Target, a VOC family protein: MNITWITIHVKNMDVSKRFYCDVLGLTVKHEMAPRPGMKICFLDGGTIDYELIEDADHPDITIGESVSVAFLVGSLDKKIDELKKKGVKNIVGPIQPAPTVRFIFIRDPDGMTIQLAEYL

Starting design, an 89-residue minibinder: GNRAARELARLLREKGLSKEEVRRIMRSIRRDLESIAKKQGFTDEEFRRLADRFIGVLIKAVKQIDNKALIRKVIRQTQSQLMLYYDQQ

The binding site joins a strand surface to the loops around it. The target's Val101, Phe103, Phe105, Arg107, Thr113 and Gln115 lie on strands; Gly64 to Ser68, Ile91 to Gly93 and Ile95 to Thr100 lie in loops. Greasy patches thus sit beside two charges, the negative Glu65 and the positive Arg107. The binder covers the site mainly with helix 4, helped by helix 3 and the loop between them. Every structure and outcome described here is a model's prediction; nothing was measured in a laboratory.

Each trial is compared with the parent, the best design so far. The first parent is the starting design.

## Trial 1: positions 64, 65, 67 and 81

The changes are glutamine 64 to arginine, isoleucine 65 to threonine, asparagine 67 to arginine and glutamine 81 to asparagine. Together they make a poorer predicted binder, and the parent stays. In the parent, Gln64 on helix 3 hydrogen-bonds to the target backbone at Gly93; Arg64 loses that bond and only grazes Ile91 and Val92. Thr65, in the loop, still touches Val92, and Asn81, on helix 4, keeps its neighbors Pro97, Val101 and Phe103. Arg67 now sits near the target's Arg107, where two positive charges probably repel.

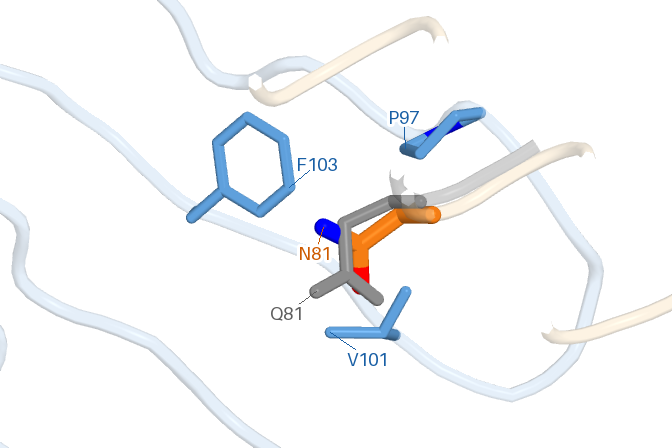
Glutamine 81 to asparagine beside the target's Pro97, Val101 and Phe103, with the old side chain gray, the new one orange and the target blue. These views use one predicted model apiece and draw its polar contacts as dashes; the text follows the consensus of the predictions, so the two can differ.

## Trial 2: positions 57, 82 and 85

Valine 57 becomes isoleucine, leucine 82 becomes lysine and tyrosine 85 becomes asparagine. Predicted binding is much weaker, so the parent is kept. Tyr85, near the end of helix 4, lies against Ala98, Pro99 and Thr100 of the target, while Val57 and Leu82 make only marginal contacts. The model cannot place the altered binder reliably, so no new contacts can be read. One plausible reason is the loss of Tyr85's broad aromatic surface, but Lys82 also puts a charge near Pro97.

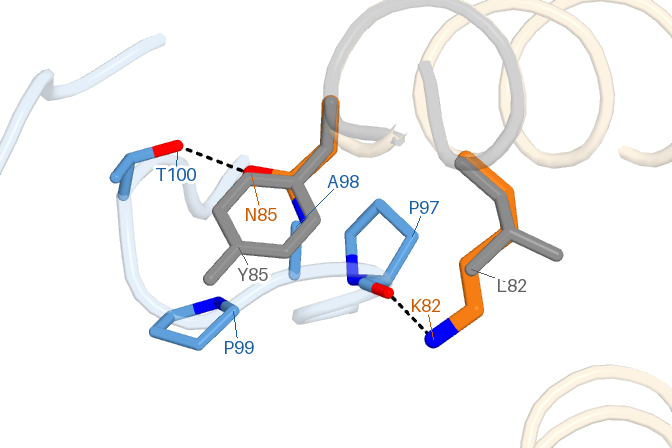
Tyrosine 85 to asparagine and leucine 82 to lysine near the target's Pro97, Ala98, Pro99 and Thr100.

## Trial 3: positions 73, 74 and 77

Three helix 4 changes come together: lysine 73 to arginine, valine 74 to leucine and glutamine 77 to methionine. Predicted affinity falls sharply, and the parent stands. Arg73 keeps contact with Glu65 and Thr113 but comes close to Arg107, a like charge. Leu74 reaches Ile95 as well as Phe105. Met77 still touches Phe105 and Gln115, yet it cannot replace the hydrogen bonds Gln77 made to Ser68 and Gln115. That lost polar pairing may be part of the cost.

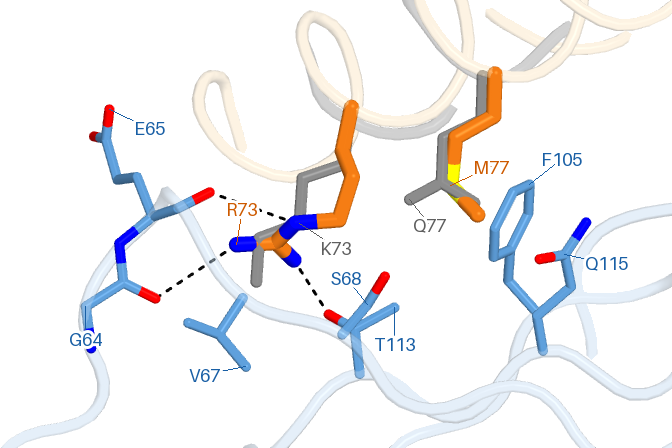
Lysine 73 to arginine and glutamine 77 to methionine among the target's Gly64, Glu65, Val67, Ser68, Phe105, Thr113 and Gln115.

## Trial 4: positions 61 and 72

Here alanine 61 becomes leucine and arginine 72 becomes lysine. The pair is expected to hurt binding, and the parent remains. On helix 3, Leu61 touches Val92 in addition to Ala61's partner, Ile95. On helix 4, Arg72 forms a salt bridge with the target's Glu65, whereas Lys72 settles on no steady contact. The lost charge pairing probably outweighs the added greasy contact.

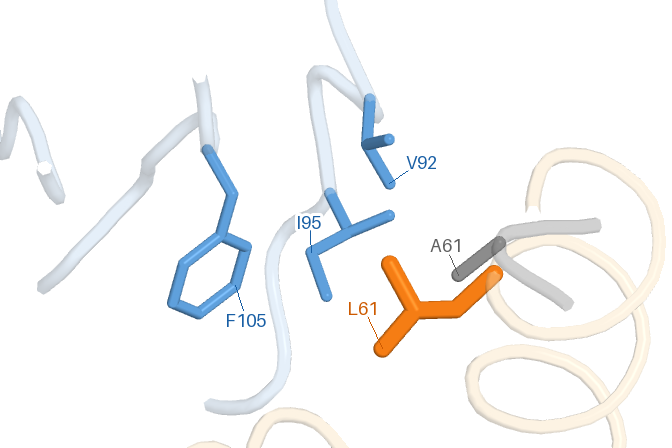
Alanine 61 to leucine near the target's Val92, Ile95 and Phe105.

## Trial 5: positions 54, 61, 65 and 82

The changes are phenylalanine 54 to leucine, alanine 61 to valine, isoleucine 65 to proline and leucine 82 to alanine. The result is a much poorer predicted binder, and the parent is unchanged. Val61 still meets Ile95, and Ala82 still grazes Pro97. Leu54 loses Phe54's slight touch on Pro97. The clearest loss is at loop position 65, where Ile65 covers Val92 but Pro65 only brushes Asn90. Less greasy contact may explain some of the drop, though four changes share it.

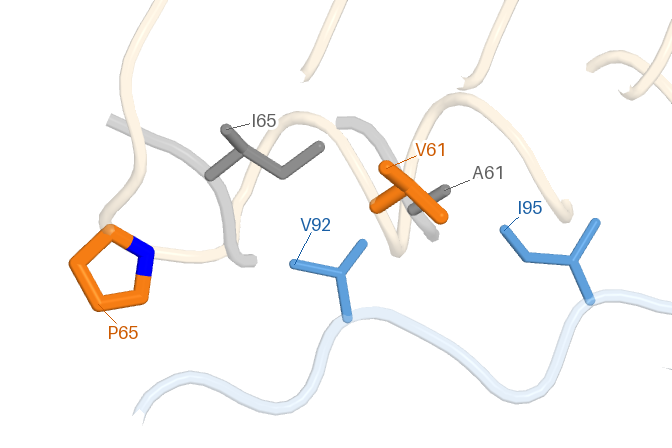
Alanine 61 to valine and isoleucine 65 to proline near the target's Val92 and Ile95.

## Trial 6: positions 61, 64, 69 and 81

Alanine 61 changes to valine, glutamine 64 to asparagine, alanine 69 to lysine and glutamine 81 to isoleucine. Predicted affinity decreases, leaving the parent in place. Val61 and Lys69 keep their predecessors' contacts with Ile95 and Glu65. Asn64, a shorter amide, loses the hydrogen bond to the Gly93 backbone. Ile81 still meets Pro97 and Phe103 but no longer Val101. The missing hydrogen bond is a likely contributor.

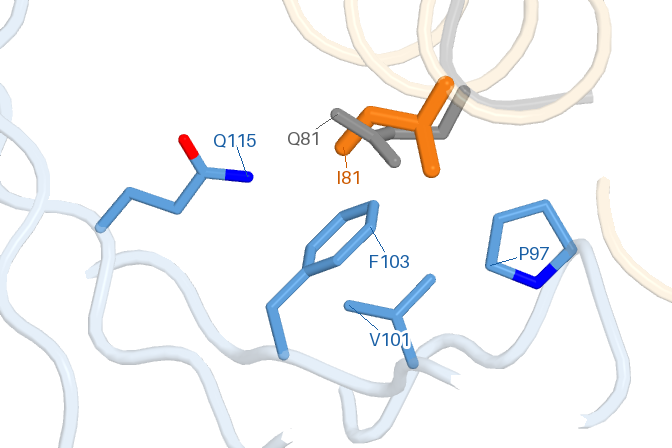
Glutamine 81 to isoleucine near the target's Pro97, Val101, Phe103 and Gln115.

## Trial 7: positions 69, 70 and 78

On helix 4, alanine 69 becomes glutamate, leucine 70 becomes tyrosine and threonine 78 becomes valine. Predicted affinity holds about level, and the parent is retained. Leu70 touches only Arg107, while Tyr70 spreads over Val92, Phe105, Arg107 and Thr113. Val78 keeps Thr78's contacts with Ile95, Pro97 and Phe103. Glu69, however, faces the target's Glu65, and this meeting of negative charges may offset what the aromatic ring gains.

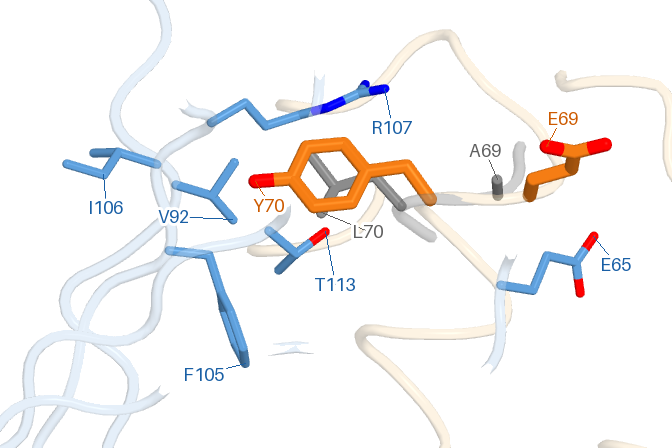
Leucine 70 to tyrosine and alanine 69 to glutamate near the target's Glu65, Val92, Phe105, Ile106, Arg107 and Thr113.

## Trial 8: positions 67 and 69

Asparagine 67 becomes glutamate and alanine 69 becomes lysine. This is a better predicted binder, and it becomes the parent with both changes. Asn67 only grazed Arg107; Glu67, in the loop, forms a salt bridge with it. Lys69 stays against Glu65, as Ala69 did, but now brings a positive charge. Matching each target charge with its opposite is the likely benefit, though the two changes are not separated.

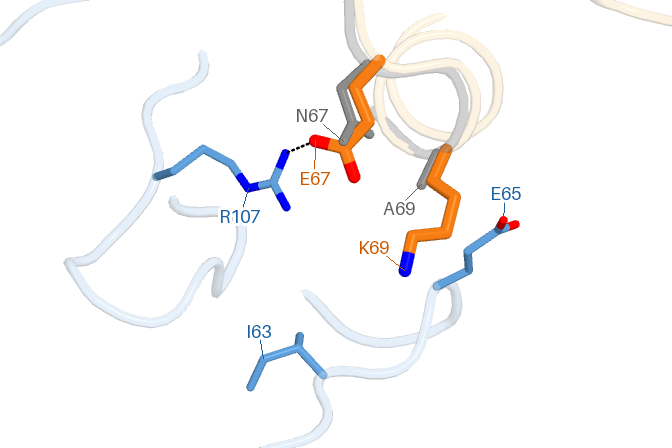
Alanine 69 to lysine and asparagine 67 to glutamate near the target's Ile63, Glu65 and Arg107.

## Trial 9: positions 8, 67, 69 and 81

Leucine 8 becomes phenylalanine, glutamate 67 becomes aspartate, lysine 69 returns to alanine and glutamine 81 becomes histidine. Predicted binding is weaker, so the parent holds. Position 8, on helix 1, has no steady target contact either way. Asp67 preserves the salt bridge with Arg107, Ala69 still touches Glu65, and His81 meets Val101 as well as Phe103. Lys73 loses its hydrogen bond to the Glu65 backbone. The contacts explain the decline only in part.

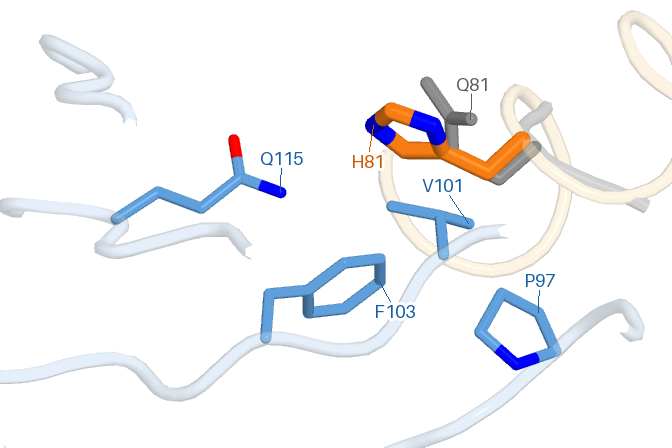
Glutamine 81 to histidine near the target's Pro97, Val101, Phe103 and Gln115.

## Trial 10: positions 64, 67, 82 and 85

The set is glutamine 64 to lysine, glutamate 67 to arginine, leucine 82 to lysine and tyrosine 85 to phenylalanine. It is expected to hurt badly, and the parent stays. The parent has Gln64 bonded to the Gly93 backbone, Glu67 paired with Arg107, and Tyr85 against Ala98, Pro99 and Thr100. The new complex has no dependable modelled placement, so the fate of these contacts is unknown. Replacing Glu67 with a positive residue opposite Arg107 is one probable fault.

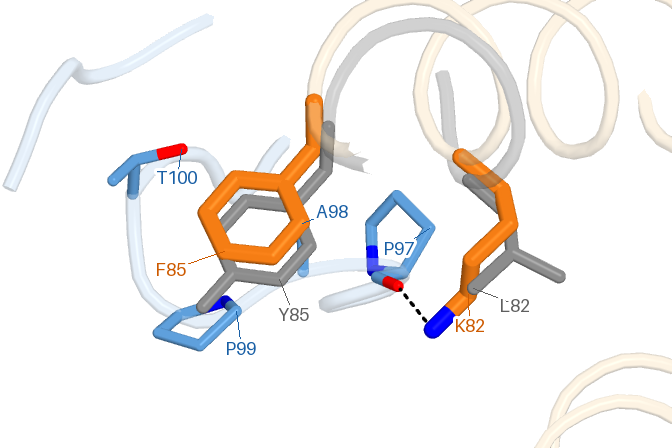
Tyrosine 85 to phenylalanine and leucine 82 to lysine near the target's Pro97, Ala98, Pro99 and Thr100.

## Trial 11: positions 2, 14 and 73

Asparagine 2 becomes serine, glutamate 14 becomes lysine and lysine 73 becomes glutamine. Predicted affinity rises, and all three changes pass into the new parent. Positions 2 and 14, on helix 1, have no steady target contact before or after. Gln73 keeps Lys73's hydrogen bonds to the backbone of Glu65 and Val67 and adds one to Thr113. A neutral, polar side chain seems to suit this spot, although the helix 1 changes may also matter.

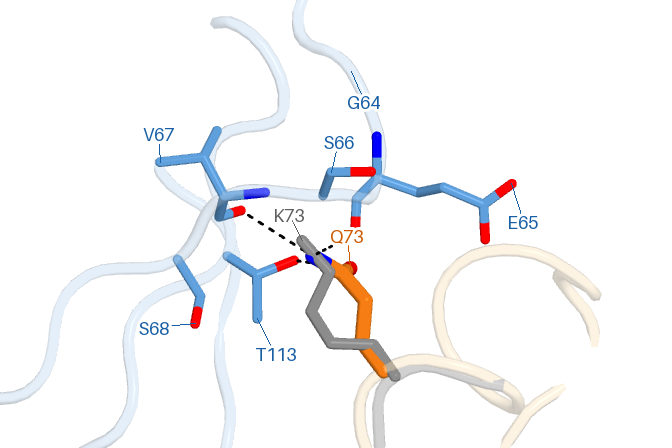
Lysine 73 to glutamine among the target's Gly64, Glu65, Ser66, Val67, Ser68 and Thr113.

## Trial 12: positions 40, 68, 69 and 70

Glutamine 40 changes to methionine, lysine 68 to proline, lysine 69 to alanine and leucine 70 to phenylalanine. The combination is a better predicted binder and becomes the parent. Met40 and Pro68 have no steady target contact, and Ala69 remains against Glu65. Phe70 extends Leu70's contact with Arg107 to Val92, Phe105 and Thr113. Gln73 gains a hydrogen bond to Arg107, while Gln77 loses its bond to Gln115. The wider aromatic contact is the most visible likely gain, but it is not isolated.

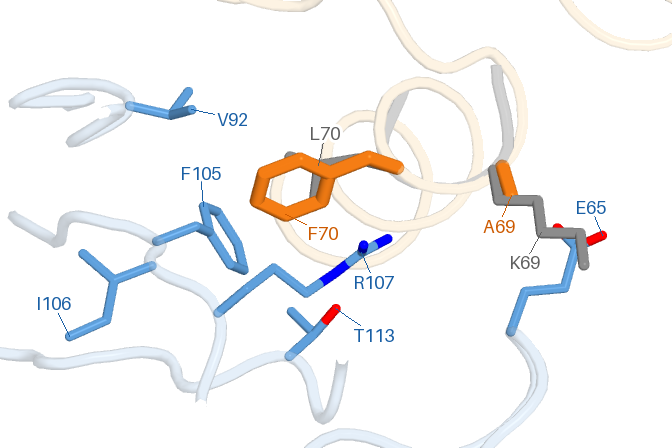
Leucine 70 to phenylalanine and lysine 69 to alanine near the target's Glu65, Val92, Phe105, Ile106, Arg107 and Thr113.

## Trial 13: positions 57, 61 and 73

Valine 57 becomes serine, alanine 61 becomes arginine and glutamine 73 becomes glutamate. Predicted binding is far weaker, and the parent remains. Arg61 gains contacts with Val92 and Gly93, including a hydrogen bond to the Gly93 backbone. Glu73 forms a salt bridge with Arg107 but gives up Gln73's bonds to the backbone of Glu65 and Val67. It also sets a negative charge against Glu65, a probable penalty. Elsewhere, Arg53 and Phe54 lose their contacts with Pro97.

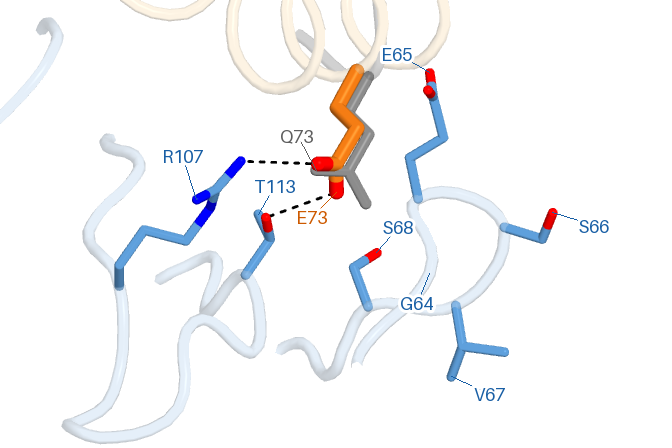
Glutamine 73 to glutamate among the target's Gly64, Glu65, Ser66, Val67, Ser68, Arg107 and Thr113.

## Trial 14: positions 70 and 74

Phenylalanine 70 becomes aspartate and valine 74 becomes methionine. Predicted affinity drops steeply, so the parent is kept. Asp70 gains a salt bridge with Arg107 but abandons Val92, Phe105 and Thr113, and Glu67 loses its own salt bridge with Arg107. Met74 touches Ile95 as well as Phe105. The new charge pair probably cannot repay the lost aromatic contact.

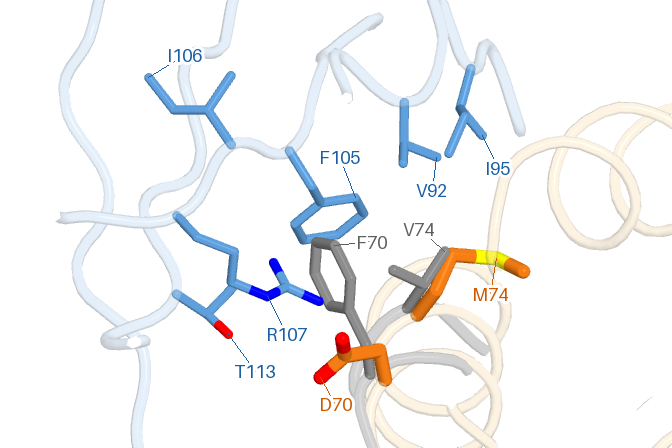
Phenylalanine 70 to aspartate and valine 74 to methionine near the target's Val92, Ile95, Phe105, Ile106, Arg107 and Thr113.

## Trial 15: positions 54, 74, 76 and 82

The changes are phenylalanine 54 to histidine, valine 74 to alanine, arginine 76 to tyrosine and leucine 82 to methionine. They yield a poorer predicted binder, and the parent stands. Arg76 forms a salt bridge with Glu65; Tyr76 finds no steady partner. His54 and Met82 touch Pro97 more lightly than Phe54 and Leu82 did, while Ala74 still meets Phe105. Losing a positive charge opposite Glu65 likely contributes.

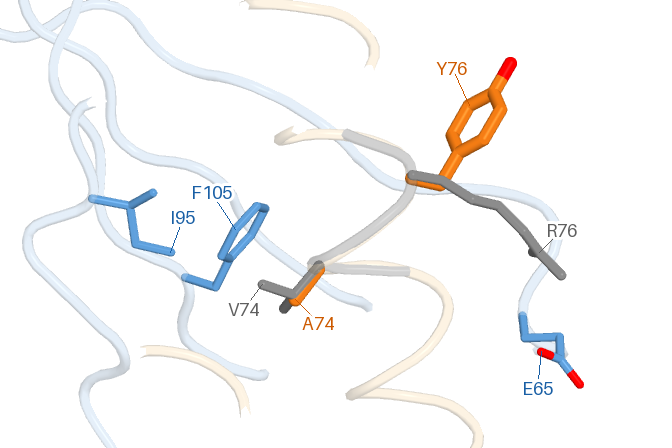
Valine 74 to alanine and arginine 76 to tyrosine near the target's Glu65, Ile95 and Phe105.

## Trial 16: positions 14, 70, 73 and 81

Lysine 14 returns to glutamate, phenylalanine 70 to leucine and glutamine 73 to lysine, while glutamine 81 becomes histidine. This is a much poorer predicted binder, and the parent is unchanged. Leu70 shrinks the contact to Arg107 alone. Lys73 loses the hydrogen bond to Arg107, and Arg76 loses its salt bridge with Glu65. His81 adds a hydrogen bond to Gln115. The reduced contact at position 70 is a likely cause among several.

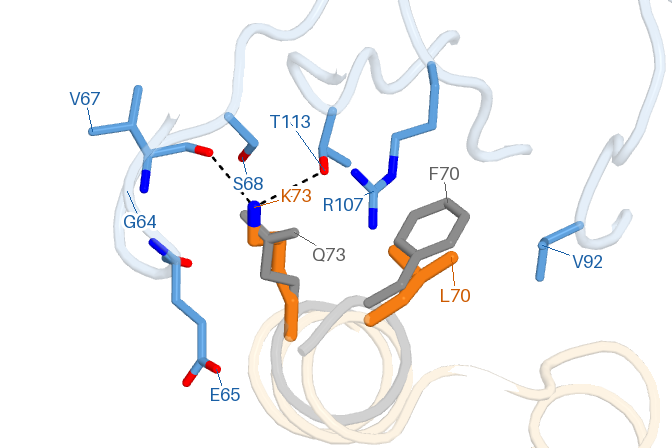
Glutamine 73 to lysine and phenylalanine 70 to leucine near the target's Gly64, Glu65, Val67, Ser68, Val92, Arg107 and Thr113.

## The best design

The design from trial 12 is the best overall, and its predicted binding is far stronger than the starting design's.

Best design: GSRAARELARLLRKKGLSKEEVRRIMRSIRRDLESIAKKMGFTDEEFRRLADRFIGVLIKAVKQIDEPAFIRQVIRQTQSQLMLYYDQQ

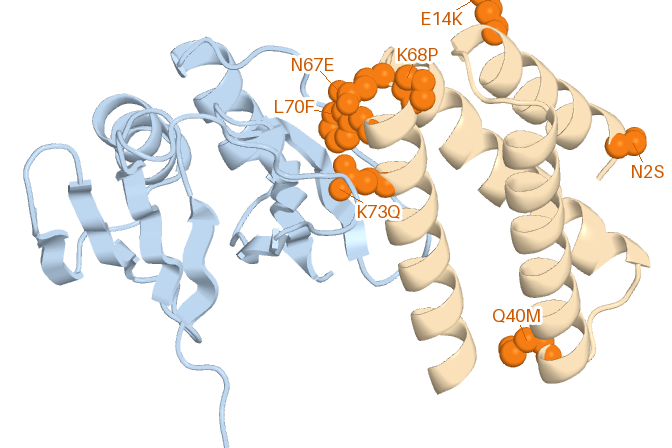
The whole final complex, with the target pale blue, the binder pale orange and the side chains that differ from the start shown as orange spheres.

## What this target wants from a binder

The predictions favor a helix 4 that is greasy and aromatic in its middle and charged only where the target offers an opposite charge. At position 70, a broad aromatic ring covers Val92, Phe105 and Arg107. Phenylalanine is in the best design, and tyrosine made the same contacts in a set that held level; the sets bringing aspartate or a return to leucine fared much worse. Nearby, Val74 and Thr78 sit well against Phe105 and its neighbors, and every set that altered Val74 lost ground.

Charge needs care. Arg72 and Arg76 answer Glu65, while a negative residue at loop position 67 answers Arg107; both sets that put arginine there did worse. Position 73 lies between these opposite charges, and neutral glutamine is favored over lysine, arginine or glutamate. Position 69 tolerates alanine or lysine, with the verdict depending on the company they keep.

Along helix 3 and the loop, the predictions favor keeping small Ala61 against Ile95, Gln64 bonded to the Gly93 backbone and greasy Ile65 against Val92. Gln81 is also best left alone, since asparagine, isoleucine and histidine all appeared in losing sets. At the far end, Tyr85 covers Ala98 to Thr100, but both trials that changed it also introduced Lys82, so neither position's share is known. Most of these lessons come from changes made together, and they are best held as tendencies, not rules.